Substitutions in a minibinder against KorC

The target was the 2-oxoglutarate synthase subunit KorC from the Asgard group.

Target sequence: MSRYEIRFGGFGGQGIVTMAVVLGEAISLVEKKECVQTQSYGPEARGGATKSELVIDDVEVDYPKVQEPDVFVAMSRAAYLEYIDGLKDDGILIIDEDLVEVEGDLPDGIKIYKIPATRIADVEVGVKQATNVVMLGALTAITGIVSAKGLRQQIFERWPRFKETNLKALELGLKAGKEAVPFSA

Starting binder sequence: MTEEELEIIFMRAAGAEIDRLREEYLAIAAATGDTPEAMAELHEANERAMERAEEEFEVEWQRRLRQ

Predicted starting complex, target first:
């Protein structure tokens, strides 16, 4: 594969940095690809927007900053507004539909997936803290960037004591991503 | 009580602490402005809340298994 760029955007407390770390570990350690993870914090007066990013390649990553993401996962309105403008014109936008609405004019080449990640975590899993794992599952099903098995392995390494809950969240997220029908802006 | 049900109890407790930390952070940021350092500290505090919840879950789960 060539250079691939993923951005996660959200608010502190949603596990945005940890999502990118866990996914990056699965890509690096299980899929054996080169992967660099970074994070950045935006202006805080508007809800504490945070981004965490991955650069993935088959070769050594010489420039570690995301330039034009192939995928943007938006989990808060503040992060959507702050970080949407960098998304590649034919990129993938994945939103938590319970927290984010598509706003503004977007290139019509962008594929948009709405995932009810907070609702799945809160209602079906029983805990909102699993929203990040639900969304990682959806991302994996949509993009195929890592195997579901590889992702599960690294989720269990990161949270070794919440395996039953996180397995359920991951499986529901994979299903939601598989069933999601994209639309164009 | 299943292991999953006990996990959910401890994860919800961590979530409540994380929500309180977020509210405190937003109140401070509204009053004094915000910095990347303060947001990084919030991230670390949230990670510690989850780690504590995992440790406390393990203690309680092992106690139940011994009964």
């Amino acid at each position: 594969m060539s250079r691939y760029e993923i951005r996660f955007g959200g608010f502190g407390g949603q596990g945005i940095v940890t999502m990118a770390v866990v996914l990056g570990e699965a890509i690096s350690l299980v899929e054996k690809k080169e992967c660099v993870q970074t994070q950045s914090y935006g202006p805080e007066a508007r809800g504490g927007a945070t981004k965490s990013e991955l650069v993935i390649d088959d070769v050594e990553v010489d420039y570690p900053k995301v330039q034009e993401p192939d995928v943007f996962v938006a989990m808060s309105r503040a992060a959507y507004l702050e970080y949407i403008d960098g998304l590649k014109d034919d990129g993938i936008l994945i939103i938590d539909e319970d927290l984010v609405e598509v706003e503004g004019d977007l290139p019509d080449g962008i594929k948009i997936y709405k995932i009810p990640a907070t609702r799945i975590a809160d209602v079906e899993v029983g805990v909102k803290q699993a929203t990040n794992v639900v969304m990682l599952g959806a991302l994996t099903a949509i993009t195929g960037i890592v195997s579901a098995k590889g992702l599960r392995q690294q989720i269990f390494e990161r949270w070794p004591r919440f395996k039953e809950t996180n397995l359920k969240a991951l499986e529901l997220g994979l299903k939601a991503g598989k069933e999601a029908v994209p639309f164009s802006a | 009580m299943t292991e999953e049900e006990l996990e959910i109890i401890f994860m919800r407790a961590a979530g409540a602490e994380i929500d309180r930390l977020r509210e405190e952070y937003l109140a401070i940021a509204a009053a004094t402005g915000d910095t990347p350092e303060a947001m990084a500290e919030l991230h670390e505090a949230n990670e510690r809340a989850m780690e504590r919840a995992e440790e406390e879950f393990e203690v309680e789960w092992q106690r139940r298994l011994r009964q």

Every structure and outcome below was computed rather than measured in a laboratory.

The first mutant, E7N, was predicted to bind far worse than the starting design. In the binder's first helix, E7 had rested against the target's F162, E164 and T165, hydrogen bonding to T165 and to the backbone of E164 and T165. With asparagine, no reliable complex emerged. A glutamate carboxylate is a good acceptor for backbone NH groups, and a shorter, neutral side chain probably could not replace it.

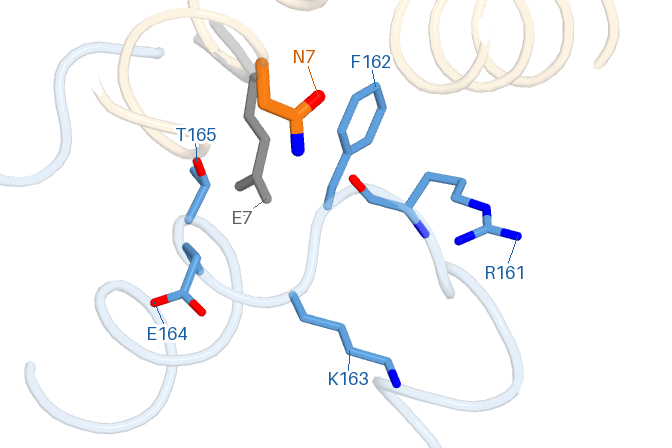
E7N overlaid on the earlier pose near target F162, E164 and T165, with the old side chain gray, the new one orange and target residues blue. The close-ups each come from a single predicted structure, whose polar contacts are dashed; the description keeps to bonds found in a majority of the models.

Introducing I8S sharply decreased the predicted affinity. The binder's I8 had packed against target V127, whereas serine only grazed V127 and T165, probably being too small to cover the valine. In the second helix, binder E54 also lost its hydrogen bond to the backbone of target R161.

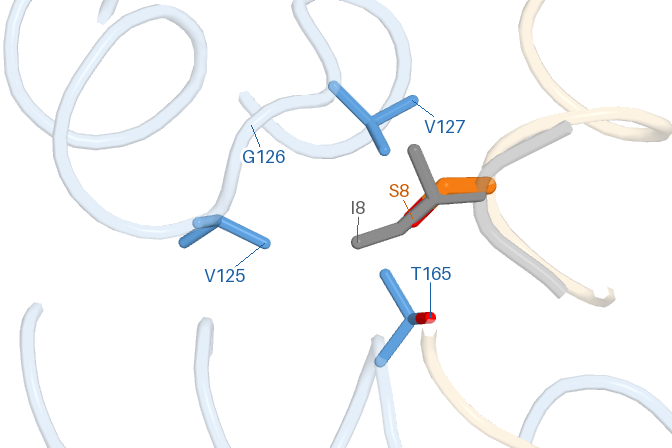
I8S beside target V125, G126, V127 and T165.

What E7R, F10L, Y25D and F57N together did to predicted binding was greatly reduce it. The mutant could not be placed with confidence. It put a positive charge at the binder's position 7 and removed the rings of F10 and F57, which had both leaned on target F162. Binder Y25 had only brushed target E44. No single substitution could be assigned the blame.

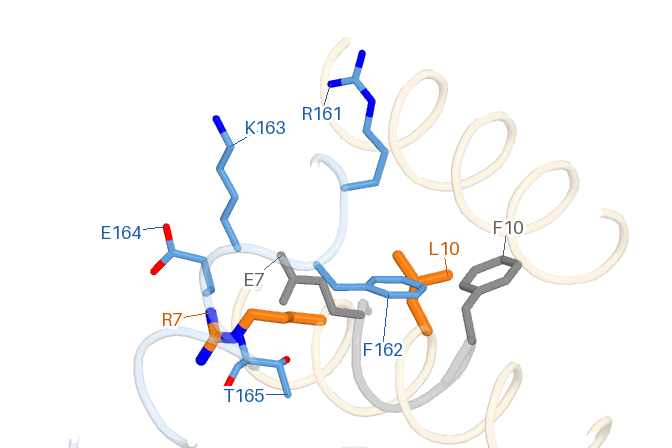
E7R and F10L overlaid on the earlier pose near target R161, F162, E164 and T165.

The mutant carrying I8Q, H43N, M50E and E51A was expected to bind much more weakly. Binder Q8 still packed on target V127, but N43 lost the histidine's contact with target V17, and E50 skimmed target W159 where methionine had packed on F162. Position 51 had no stable contact before or after. Elsewhere, binder E47 and E54 lost hydrogen bonds to target T18 and the R161 backbone, and E7 packed less against T165, so the cost may have been spread widely.

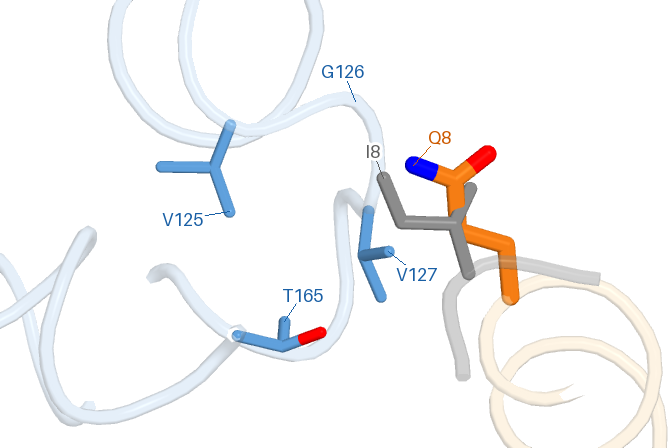
I8Q beside target V125, G126, V127 and T165.

The computed verdict on E58I was greatly reduced binding. E58, in the binder's second helix, had lain against target R161 and formed a salt bridge with it. Isoleucine yielded no dependable pose, perhaps because a short, branched hydrocarbon is a poor partner for arginine.

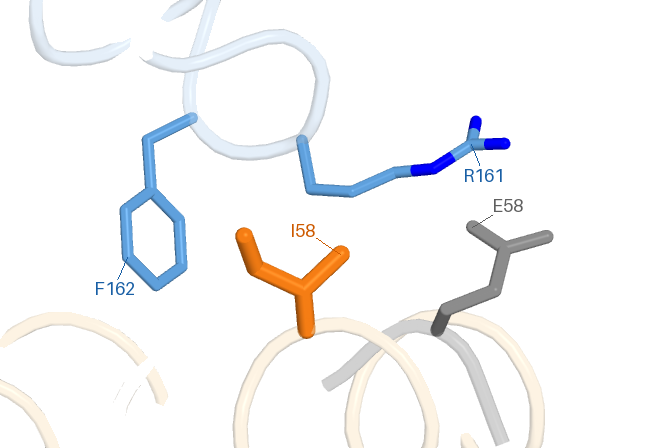
E58I overlaid on the earlier pose beside target R161 and F162.

With F10L alone, the binder was predicted to bind far worse. Binder F10 had packed on target F162, but leucine made no lasting contact, and binder F57 lost its hold on F162 too. This suggested that the binder's aromatic rings supported each other around the target's phenylalanine.

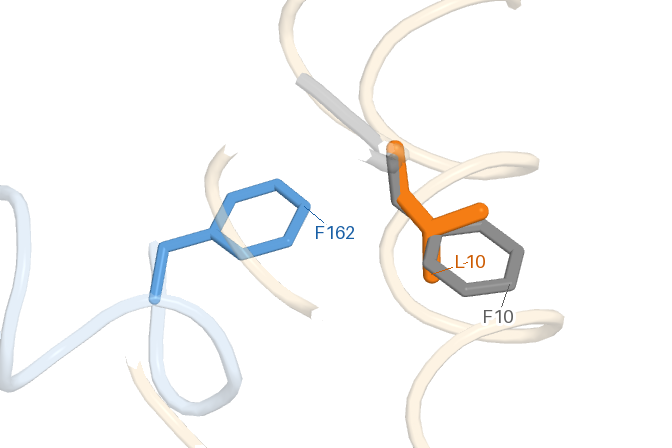
F10L beside target F162.

Introducing I8R, M11L, A40Q and M50E lowered the modelled affinity by a wide margin. Binder R8 packed on target G126 and V127, and L11 kept the methionine's contacts with V127, F162 and T165. Q40 hardly met target Y41, where alanine had packed, and E50 traded target F162 for a salt bridge with R158. Binder E7, F10 and E54 lost packing on target T165, F162 and W159, respectively. Loosening around F162 may have outweighed the new salt bridge.

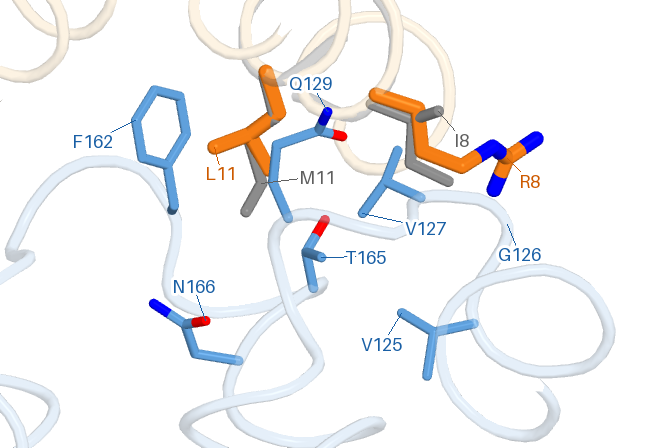
M11L and I8R near target G126, V127, F162 and T165.

What Y25L did to predicted binding was improve it, and this mutant became the current lead. Y25, in the binder's first helix, had only brushed target E44, and leucine had no stable target contact. Binder N46 and A53 gained packing on target G13 and F162, respectively, while I18 left G13. The contacts at position 25 did not explain the gain, though removing the bulky ring may have let the helices settle differently.

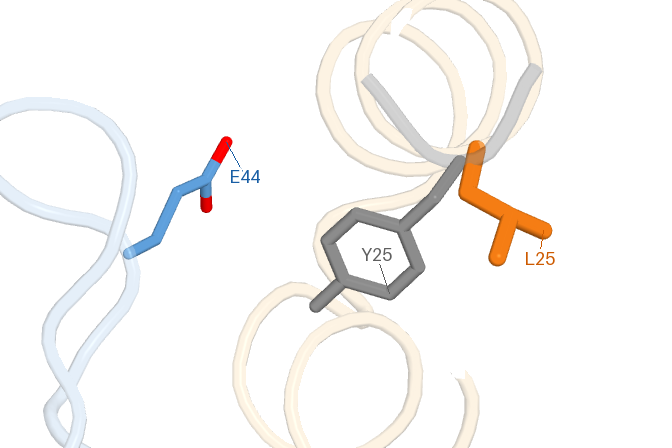
Y25L near target E44.

The mutant adding E7V, L42Y, M50I and E54H was expected to bind much more weakly than the current lead. No credible pose was found. Valine could not reproduce the side-chain hydrogen bonds of binder E7. The other substitutions altered residues that had packed on target G12 (L42), F162 (M50), and W159, R161 and F162 (E54), and any of them could have contributed.

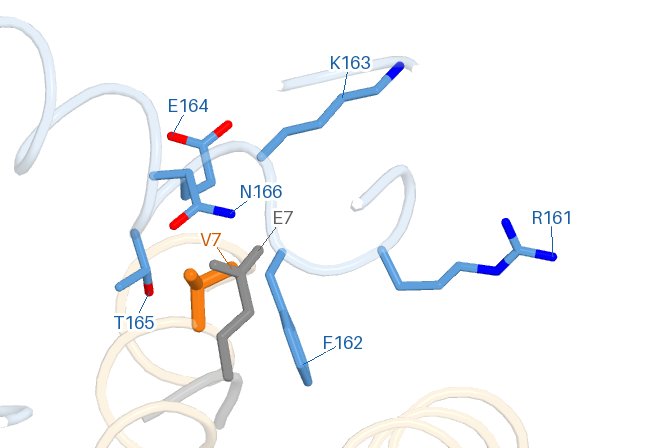
E7V overlaid on the earlier pose near target F162, E164 and T165.

The computed verdict on E7I, A40S, F57M and E58Y was a steep fall in binding. The binder's placement became uncertain. Besides losing the carboxylate of E7 and changing A40 beside target Y41, it gave up the F57 ring against target R161 and F162, and the E58 charge that had paired with R161.

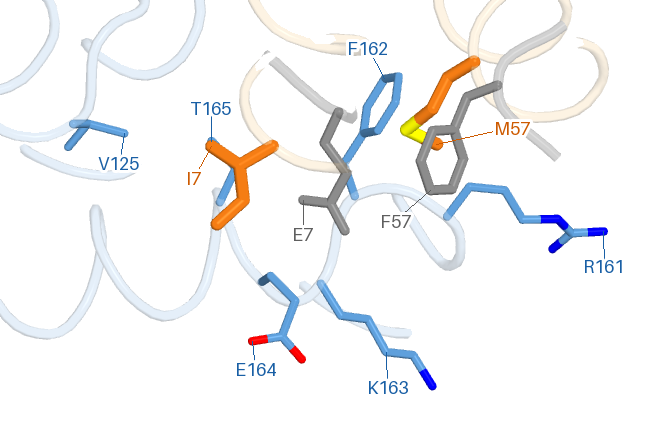
E7I and F57M overlaid on the earlier pose near target R161, F162, E164 and T165.

When E7N was made in the current lead, binding was predicted to be far worse. As in the starting design, a complex held by the binder's glutamate at target E164 and T165 gave way to no reliable pose. Leucine at position 25 had evidently not relieved that dependence.

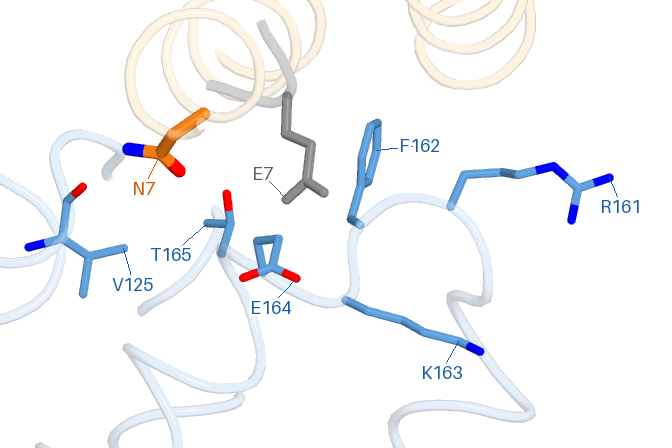
E7N overlaid on the earlier pose near target F162, E164 and T165.

Introducing E4M, I8Q, A49V and M50E increased the predicted affinity, and this mutant became the current lead, retaining Y25L. Binder M4 gave up a salt bridge with target K168 but packed on E164, T165 and K168. It also removed a negative charge beside target E164. Binder Q8 hydrogen bonded to the backbone of target V125 while packing on G126, V127 and T165. E50 exchanged packing on target F162 for a salt bridge with R158 and a hydrogen bond to W159. Position 49 still had no stable target contact.

Farther away, binder R22 gained a salt bridge with target E44, L26 packed on E44, and I18 returned to G13, while L42, N46 and A53 lost their packing. No substitution could be credited alone. I8Q and M50E had both appeared in mutants with much weaker predicted binding, so their value may have depended on the accompanying changes.

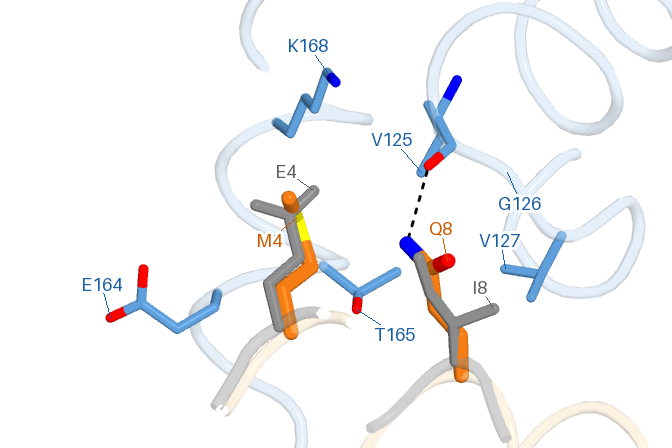
I8Q and E4M near target V125, G126, V127, E164, T165 and K168.

What E7F, I18S, R22E and E47D did to predicted binding was reduce it severely. The mutant had no trustworthy pose. Besides replacing binder E7, it shrank I18 beside target G13, reversed the charge of R22, which had paired with target E44, and shortened E47, which had paired with target R158. Each change was a plausible cost.

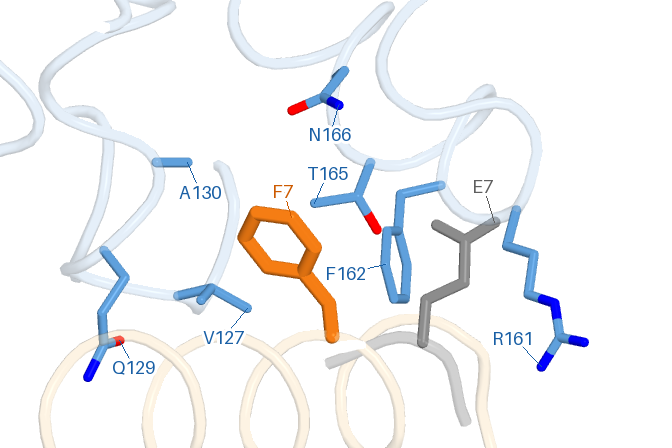
E7F with target V127, R161, F162 and T165.

The E7D mutant was expected to bind far more weakly than the current lead. Aspartate kept the charge of binder E7 and was only a methylene shorter, yet it gave no dependable pose. Hydrogen bonding to target E164 and T165 therefore seemed to require glutamate's reach, with charge alone being insufficient.

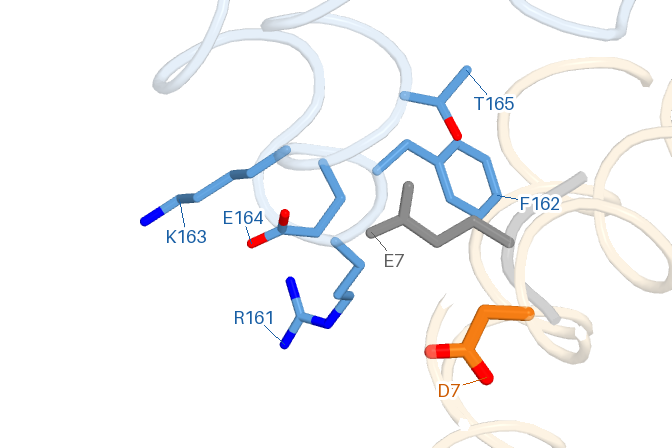
E7D overlaid on the earlier pose near target F162, E164 and T165.

The computed verdict on E7W, R12H, M39V and A40F was greatly reduced binding. The complex could not be modelled confidently. Binder R12 had hydrogen bonded to the backbone of target G126 and packed on V127, M39 had lain against target Y41 and E44, and A40 had grazed Y41. Their effects could not be separated from the loss of E7, which had been costly in every mutant that replaced it.

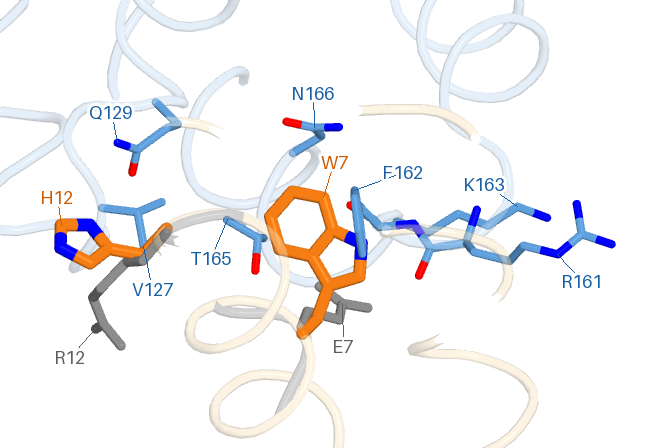
E7W and R12H overlaid on the earlier pose near target V127, F162 and T165.

The best design overall carried E4M, I8Q, Y25L, A49V and M50E. It had a confidently modelled interface and was predicted to bind far better than the starting design.

Final binder sequence: MTEMELEQIFMRAAGAEIDRLREELLAIAAATGDTPEAMAELHEANERVEERAEEEFEVEWQRRLRQ

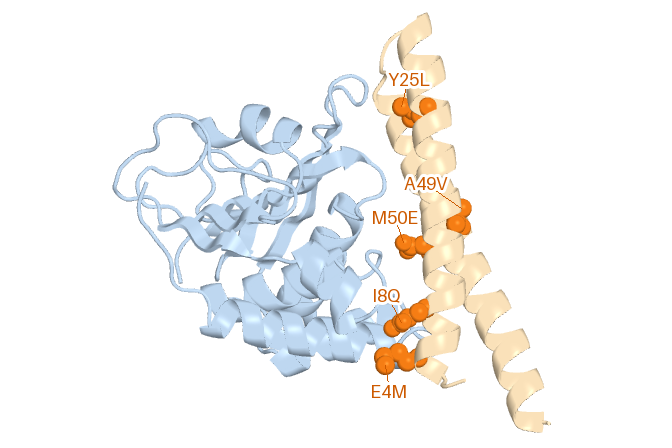
The final complex, with the target pale blue, the binder pale orange and the side chains that differ from the start as orange spheres.

Against this target, the predictions favored above all a glutamate at binder position 7, long enough to hydrogen bond with target E164 and T165. They also favored enclosing target F162 with the binder's F10, M11, E54 and F57, with the ring at position 10 having the most direct support. Acidic residues at binder positions 47 and 50 suited target R158, and those at 54 and 58 suited R161, although E58 kept only its packing in the final model. The target's V125 to V127 segment was best met by side chains able both to pack and to bond to backbone, as binder Q8 and R12 did. Binder M4 lay along target E164 and K168, while R22, L25 and L26 gathered around target E44.

The predictions argued against replacing binder E7, even with aspartate, and against serine at position 8, leucine at 10 and isoleucine at 58. At position 25 they preferred leucine to tyrosine, and they supported the other retained substitutions only as a group.